Student: The target is an aminotransferase class I/II-fold pyridoxal phosphate-dependent enzyme from Alphaproteobacteria, possibly just one domain of it.
Target sequence: PLIRAFEKIRNHFGMNRTAQVAALAALEDQQYLAQVVDQVRASRATIAGVAKDHGLTALPSATNFVTVDMGGTGDLARAMVAALARRGVFVRMPFVAPQDRCIRVSCGTDADMAVLAEHFGAALEDARGTAQG
Starting binder, a 79-residue minibinder: SSEIEQEQRRQLRRVQRARGIIRRAAKTPEQRAVRRRIERYMNLVAEALDDGDSPDEIEDLLDELDSAIVLLAWLVVDS

Structure prediction before any mutation:
Amino acid sequence: PLIRAFEKIRNHFGMNRTAQVAALAALEDQQYLAQVVDQVRASRATIAGVAKDHGLTALPSATNFVTVDMGGTGDLARAMVAALARRGVFVRMPFVAPQDRCIRVSCGTDADMAVLAEHFGAALEDARGTAQG
Amino acid sequence: SSEIEQEQRRQLRRVQRARGIIRRAAKTPEQRAVRRRIERYMNLVAEALDDGDSPDEIEDLLDELDSAIVLLAWLVVDS
């Protein structure tokens, strides 16, 4: 229980920074750097596509995460964070308005993106049910 | 809590240890401007941690730092 509680706290505030770590390691290796950059671009496209497929809007963007407007209140965004977390997908809400109605989805590996794509719809359905509740 | 602060300080230290790599990678004027942005956000994160700002506010600053690092990588690949 303590290890699980620590992991939950770390995941929320120590969010997956895979793209940053990889970019730092790769800055001295041009071929590897190009691979990292390509993965970030593909990851961004996947996140935006998943949001679009569910009628949501990805905001004009940051390089290593995609901000998705949940189309509702901060209650909906909080419910979505919780619903995704139950499914092993960890995202963050921005601290300040007006983006506190949004979630930030970090770029990640193909495996991370596959898990996101698999669970996004069910999490959204749960979040909308909780927020209407 | 001190565990969240420790993790945020660890992430800042990772970037600080890479300062030499970042400086060497930034060769064009545009790349150097992004490097200066990286250094600016490193300072803002450090100040926010020392000032005891909220963990969520510090995470927003870390997001900006991370984005600048990835932007530098994009510019280097595209140059």
The structures and outcomes here are all computed, and no experiment stands behind any of them.

Student: Does Q to Y at position 11 together with L to F at position 72 favour binding or disfavour it?

Tutor: Disfavours it, by prediction. On the binder's helix 1, Q11 hydrogen-bonds to the target's R17, while L72 on helix 3 has no steady target contact. The variant gets no reliable placement, so its new contacts can't be read. Tyrosine's extra bulk beside R17 may be a problem, but the two swaps aren't separated. The starting design stays the working design.

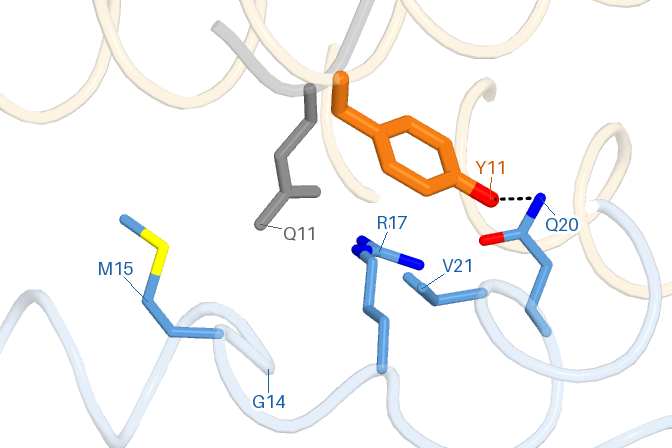
Q to Y at position 11, with the old side chain gray, the new one orange and target residues G14, M15, R17, Q20 and V21 blue. In every panel, a dashed line is a polar contact in that particular model; the description keeps to bonds found in a majority of the models.

Student: I wonder if you could help me understand the effect of three helix 3 swaps, D to S at position 63, E to F at 64 and D to P at 66, on how well the binder recognises the target.

Tutor: Recognition suffers badly in the predictions. D63 forms salt bridges with the target's R17, R92 and R104; D66 forms one with R17 and hydrogen-bonds to Q20; E64 only grazes R104. The model can't place the variant dependably. A likely reason is that all three swaps remove negative charge facing arginines. The working design is unchanged.

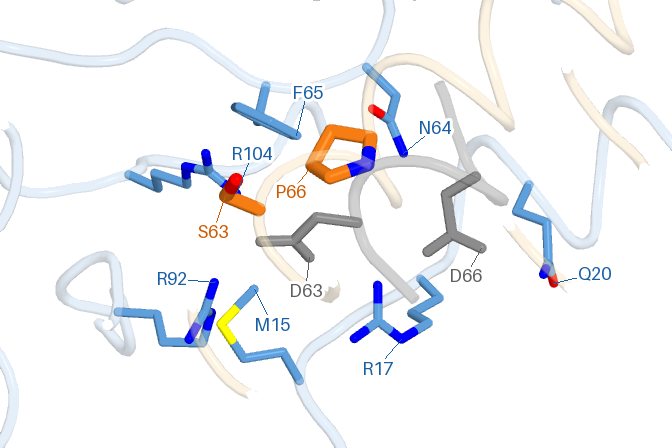
D to S at position 63 and D to P at position 66, laid onto the earlier design's pose, near target residues R17, Q20, N64, F65, R92 and R104.

Student: Would it be possible for you to tell me how binding shifts, if at all, with E to I at position 3, R to Q at 24 and D to Y at 66?

Tutor: It shifts downward, the model predicts. On helix 1, E3 lies only at the fringe of the target's F6 and I9, while R24 makes a salt bridge with E28. D66, on helix 3, pairs with R17 and Q20. Again no trustworthy pose emerges. Losing the charges at 24 and 66 probably hurts, though the shares can't be divided. The working design stands.

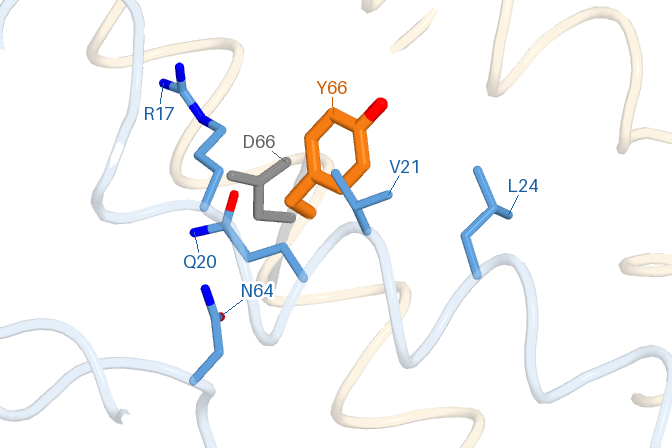
D to Y at position 66, near target residues R17, Q20, V21, L24 and N64.

Student: Does S to D at position 67 favour binding or disfavour it?

Tutor: Disfavours it, according to the prediction. S67, on helix 3, hydrogen-bonds to the target's T63 through its backbone and also to N64. With aspartate there, the model commits to no pose, and the old contacts don't explain why. S67 remains in the working design.

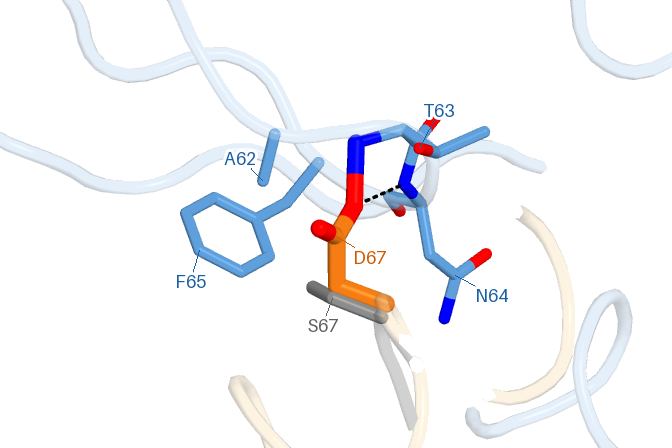
S to D at position 67, near target residues A62, T63, N64 and F65.

Student: I wonder if you could help me understand the effect of that same S to D swap at position 67, now joined by A to Y at 18 and V to K at 76, on how well the binder recognises the target.

Tutor: Recognition is predicted to improve. Y18, on helix 1, keeps the alanine's contact with L24. On helix 3, D67 keeps the backbone bond to T63, and its side chain bonds to the backbone of N64 and touches A62. K76 still rests on L33 and adds a hydrogen bond from its own backbone to Q30. Nearby, R14 now bonds to Q20. Since D67 alone does worse, the gain seems to need Y18, K76 or both, and this round can't say which. All three swaps join the working design.

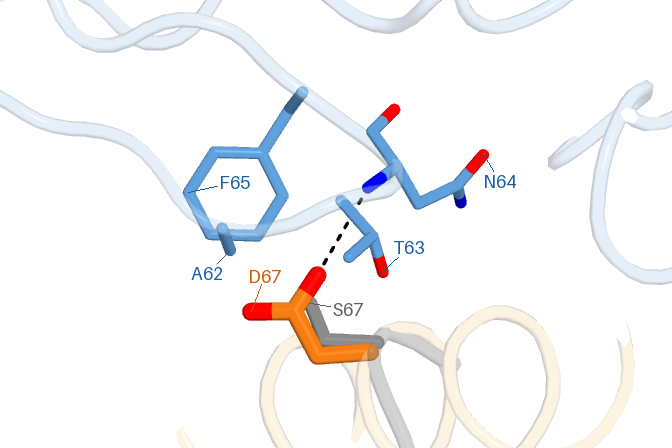
S to D at position 67, near target residues A62, T63, N64 and F65.

Student: Would it be possible for you to tell me how binding shifts, if at all, with D to Y at position 66 as the only swap?

Tutor: It shifts downward in the prediction. D66 now has its salt bridge with the target's R17 and hydrogen bonds to Q20 and N64. Y66 keeps only a contact with Q20, and R14 loses its bond to Q20 as well. Tyrosine has no negative charge to offer R17, which probably accounts for much of the loss. D66 stays in the working design.

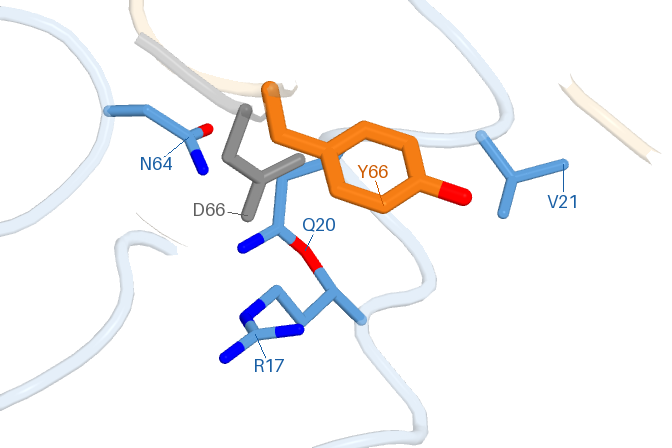
D to Y at position 66, near target residues R17, Q20, V21 and N64.

Student: Does A to Y at position 73 favour binding or disfavour it?

Tutor: Disfavours it, and strongly, in the model's view. A73 is a small helix 3 residue resting against the target's L33. The tyrosine variant has no pose worth reading. My inference is size: a large ring is asked to go where a methyl group sat. The working design keeps A73.

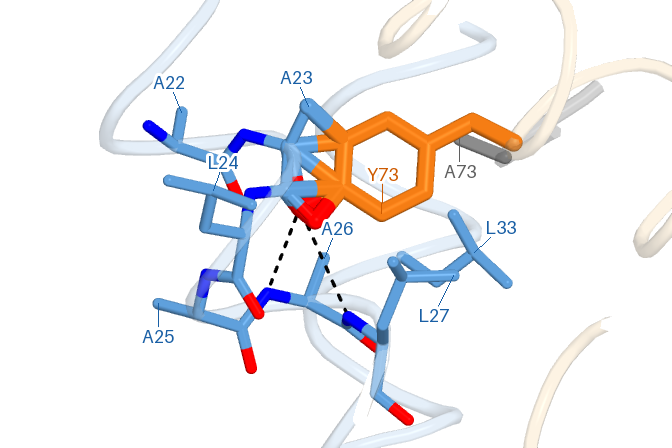
A to Y at position 73, near target residues A22, A23, L24, A25, A26, L27 and L33.

Student: I wonder if you could help me understand the effect of D to L at both positions 63 and 66 on how well the binder recognises the target.

Tutor: Recognition suffers heavily, as predicted. D63 bridges to R17, R92 and R104, and D66 to R17, with hydrogen bonds to Q20 and N64. The leucine pair can't be placed with confidence. Leucine is uncharged and can't answer those arginines, which is the probable cause, though the two positions aren't told apart. Both aspartates stay.

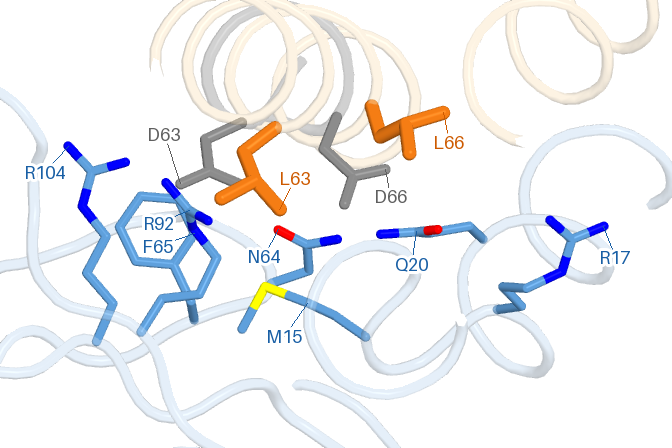
D to L at positions 63 and 66, near target residues M15, R17, Q20, N64, F65, R92 and R104.

Student: Would it be possible for you to tell me how binding shifts, if at all, with L to Q at position 72?

Tutor: It shifts far downward, by prediction. L72, on helix 3, touches the target's L27, and the glutamine variant yields no dependable pose. A polar side chain suits an oily neighbour poorly, but one lost contact hardly explains so large a drop. L72 stays in the working design.

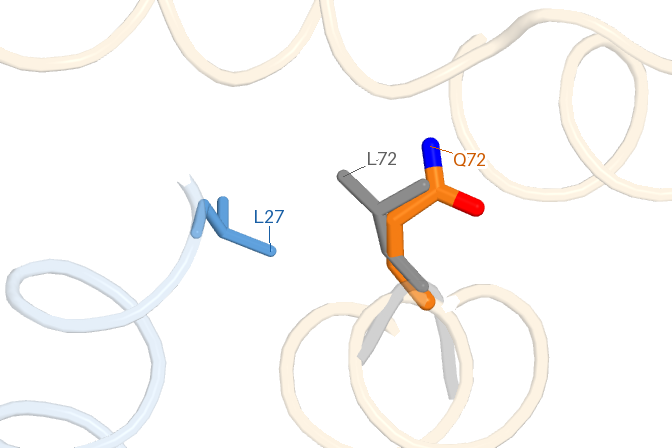
L to Q at position 72, near target residue L27.

Student: Does L to A at position 62 with A to F at position 73 favour binding or disfavour it?

Tutor: Disfavours it by a wide margin, the model predicts. Both sit on helix 3: L62 just brushes the target's R17, and A73 rests on L33. No settled pose comes back. Phenylalanine's bulk at 73 is a plausible cause, as with tyrosine there, but the L62 swap isn't isolated. The working design is unchanged.

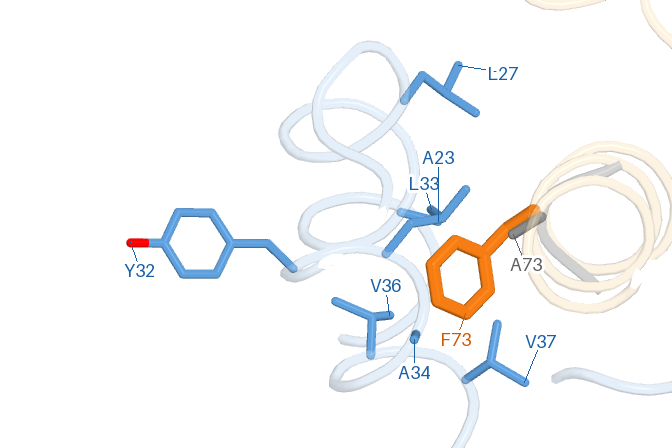
A to F at position 73, laid onto the earlier design's pose, near target residues A23, L27, Y32, L33, A34, V36 and V37.

Student: I wonder if you could help me understand the effect of I to A at position 22, D to L at 67 and A to F at 73 on how well the binder recognises the target.

Tutor: Recognition suffers severely in the computed result. I22, on helix 1, lies against the target's L24; D67 hydrogen-bonds to T63 and N64; A73 meets L33. The variant's position is too uncertain to read. Bulk at 73 may again matter, but with three swaps none can be singled out. The working design holds.

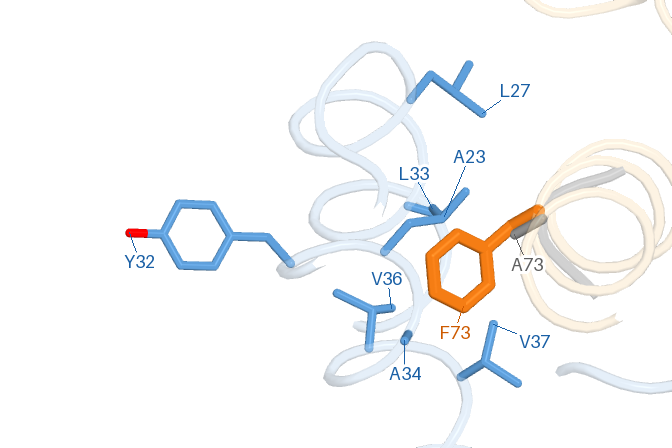
A to F at position 73, laid onto the earlier design's pose, near target residues A23, L27, Y32, L33, A34, V36 and V37.

Student: Would it be possible for you to tell me how binding shifts, if at all, with D to F at position 66?

Tutor: It shifts sharply downward, on the model's reckoning. D66 brings the salt bridge to R17 and the hydrogen bonds to Q20 and N64; with F66 the model finds no convincing pose. Phenylalanine has neither charge nor a polar group to replace them, which probably explains the fall. D66 stays.

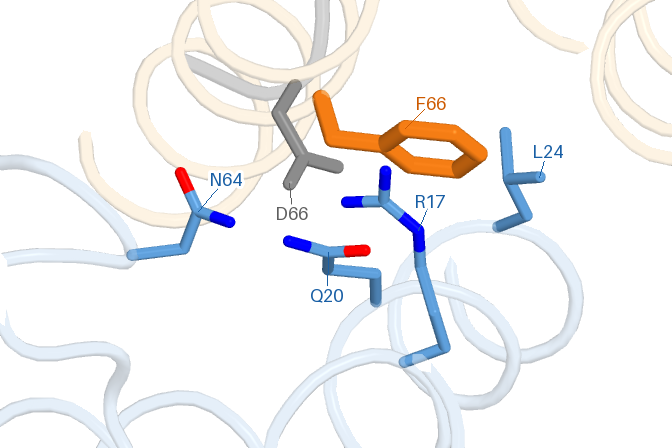
D to F at position 66, near target residues R17, Q20, L24 and N64.

Student: Does I to A at position 4 with Y to A at position 18 favour binding or disfavour it?

Tutor: Disfavours it, with a large predicted loss. On helix 1, I4 meets the target's F13 and Y18 meets L24. Neither contact can be traced in the variant, whose pose is unreliable. Both swaps shrink the surface offered to oily neighbours, a likely reason, but they aren't separated. The working design keeps I4 and Y18.

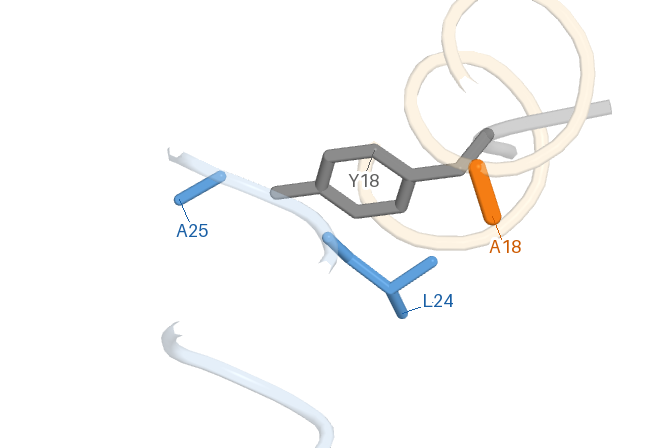
Y to A at position 18, laid onto the earlier design's pose, near target residues L24 and A25.

Student: I wonder if you could help me understand the effect of I to Q at position 69 and V to I at position 70 on how well the binder recognises the target.

Tutor: Recognition suffers greatly, in prediction. These are helix 3 neighbours: I69 touches the target's Q20 and L24, and V70 touches A19, V40, T63 and N64. The variant has no firm pose. A polar glutamine facing L24 is the likelier culprit, but this round alone can't prove it. The working design keeps I69 and V70.

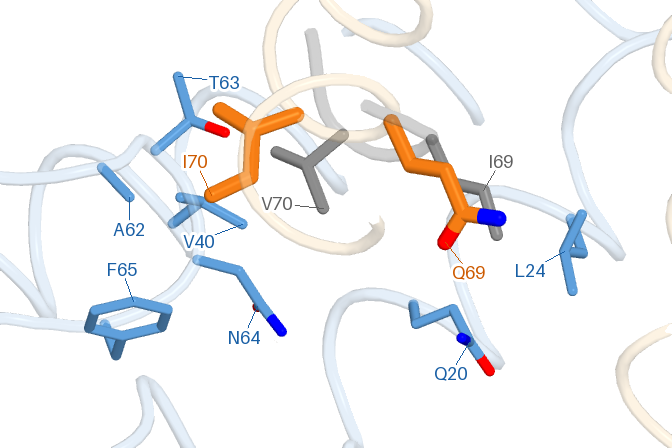
I to Q at position 69 and V to I at position 70, laid onto the earlier design's pose, near target residues Q20, L24, V40, T63 and N64.

Student: Would it be possible for you to tell me how binding shifts, if at all, with E to K at position 59?

Tutor: It shifts far downward, the prediction says. E59, on helix 3, makes a salt bridge with the target's R17 and touches F13 and R92. The lysine variant can't be positioned reliably. Lysine puts positive charge where the target is already positive, so repulsion is the probable reason. E59 stays.

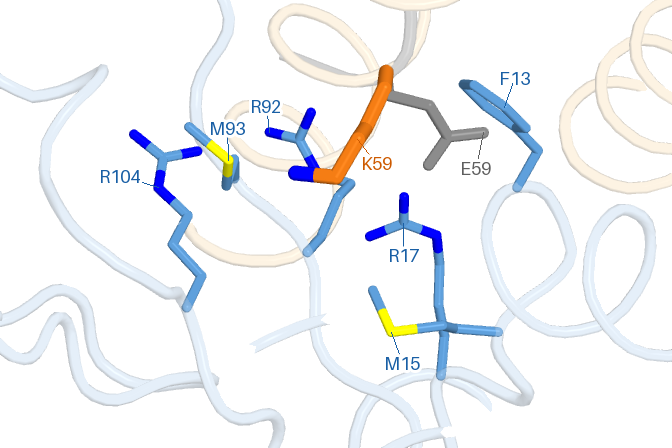
E to K at position 59, laid onto the earlier design's pose, near target residues F13, M15, R17, R92, M93 and R104.

Student: Does V to I at position 70, without the swap at 69, favour binding or disfavour it?

Tutor: Favours it, by prediction. I70 touches the same four target residues as V70 did: A19, V40, T63 and N64. L72 loses its contact with L27, evidently at no net cost. Isoleucine's slightly larger oily surface may help, though the contact list hardly shows it. It also points to Q69 as the harmful partner earlier. I70 joins the working design.

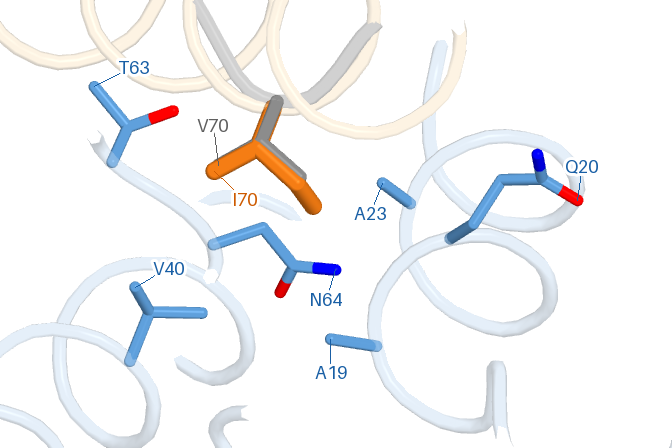
V to I at position 70, near target residues A19, Q20, A23, V40, T63 and N64.

Student: I wonder if you could help me understand the effect of Y to L at position 18, I to M at 70 and A to L at 73 on how well the binder recognises the target.

Tutor: Recognition suffers badly, the model predicts, even though this pose is readable. L18 keeps L24, M70 loses A19 but keeps V40, T63 and N64, and L73 keeps L33 and gains L27. Elsewhere, D66 loses its contact with Q20 and I21 its contact with E28. These modest changes don't explain the size of the drop, and the swaps aren't separated. The working design keeps Y18, I70 and A73.

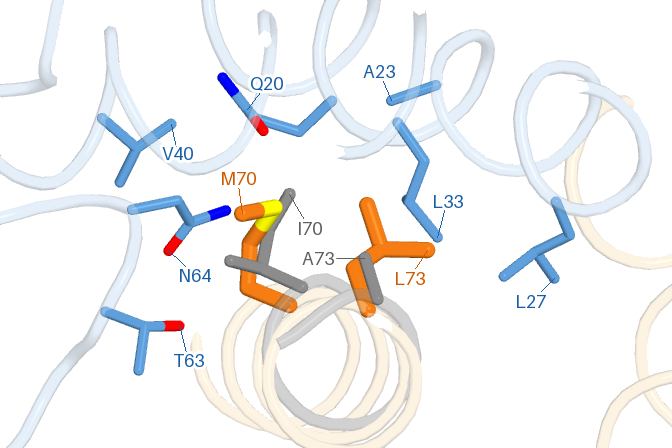
I to M at position 70 and A to L at position 73, near target residues Q20, A23, L27, L33, V40, T63 and N64.

Student: Would it be possible for you to tell me how binding shifts, if at all, with I to R at position 21 and W to I at position 74?

Tutor: It shifts upward in the prediction. On helix 1, I21 touches the target's L27 and E28; R21 keeps only E28, where its positive charge is a sensible match. On helix 3, W74 reaches V37, R41, R44 and T63; I74 keeps V37 and T63. Y18 also gains A25. The credit can't be split between the two swaps. Both join the working design.

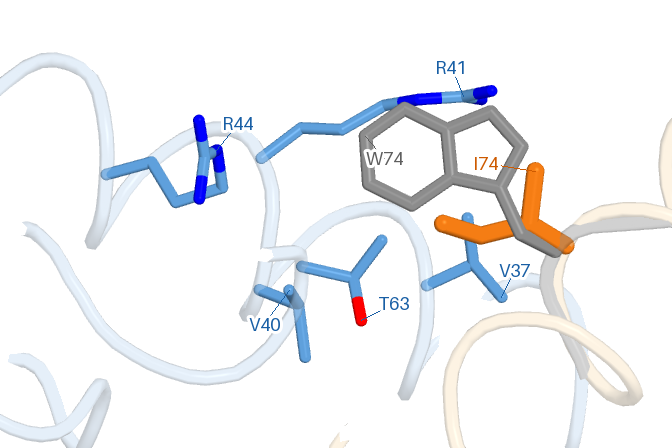
W to I at position 74, near target residues V37, V40, R41, R44 and T63.

Student: Which design is the best overall?

Tutor: This last one, predicted to be far better than the start. It carries Y18, R21, D67, I70, I74 and K76.
Final binder sequence: SSEIEQEQRRQLRRVQRYRGRIRRAAKTPEQRAVRRRIERYMNLVAEALDDGDSPDEIEDLLDELDDAIILLAILKVDS

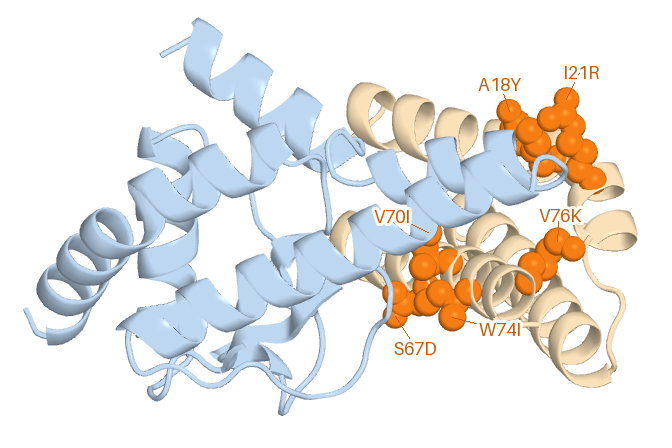
The whole final complex, target pale blue and binder pale orange, with the side chains that differ from the start as orange spheres.

Student: What, then, does this target want from a binder?

Tutor: Above all, the predictions favour negative charge on helix 3 facing the target's R17, R92 and R104. E59, D60, D63 and D66 supply it. Lysine at 59 and tyrosine or phenylalanine at 66 each lose on their own; 63 is only ever changed along with 66, and 60 is never tested.

Next to that patch, the predictions favour oily side chains against L24, L27, L33 and V37: I22, I69, I74 and V77, with I70 close by against A19 and V40. Isoleucine beats valine at 70, and glutamine at 69 looks harmful. Leucine is the safer choice at 72, where glutamine alone loses heavily. Position 73 appears to want something small: tyrosine alone fails there, and phenylalanine and leucine fail in company.

Around the edges, D67 bonds to T63 and N64, but aspartate there pays off only alongside Y18 and K76. R24, and perhaps R21, suits E28, while D78 pairs with R41. What to avoid, on these predictions, is losing or reversing the acidic charges, putting polar groups against the oily patch, and adding bulk at 73.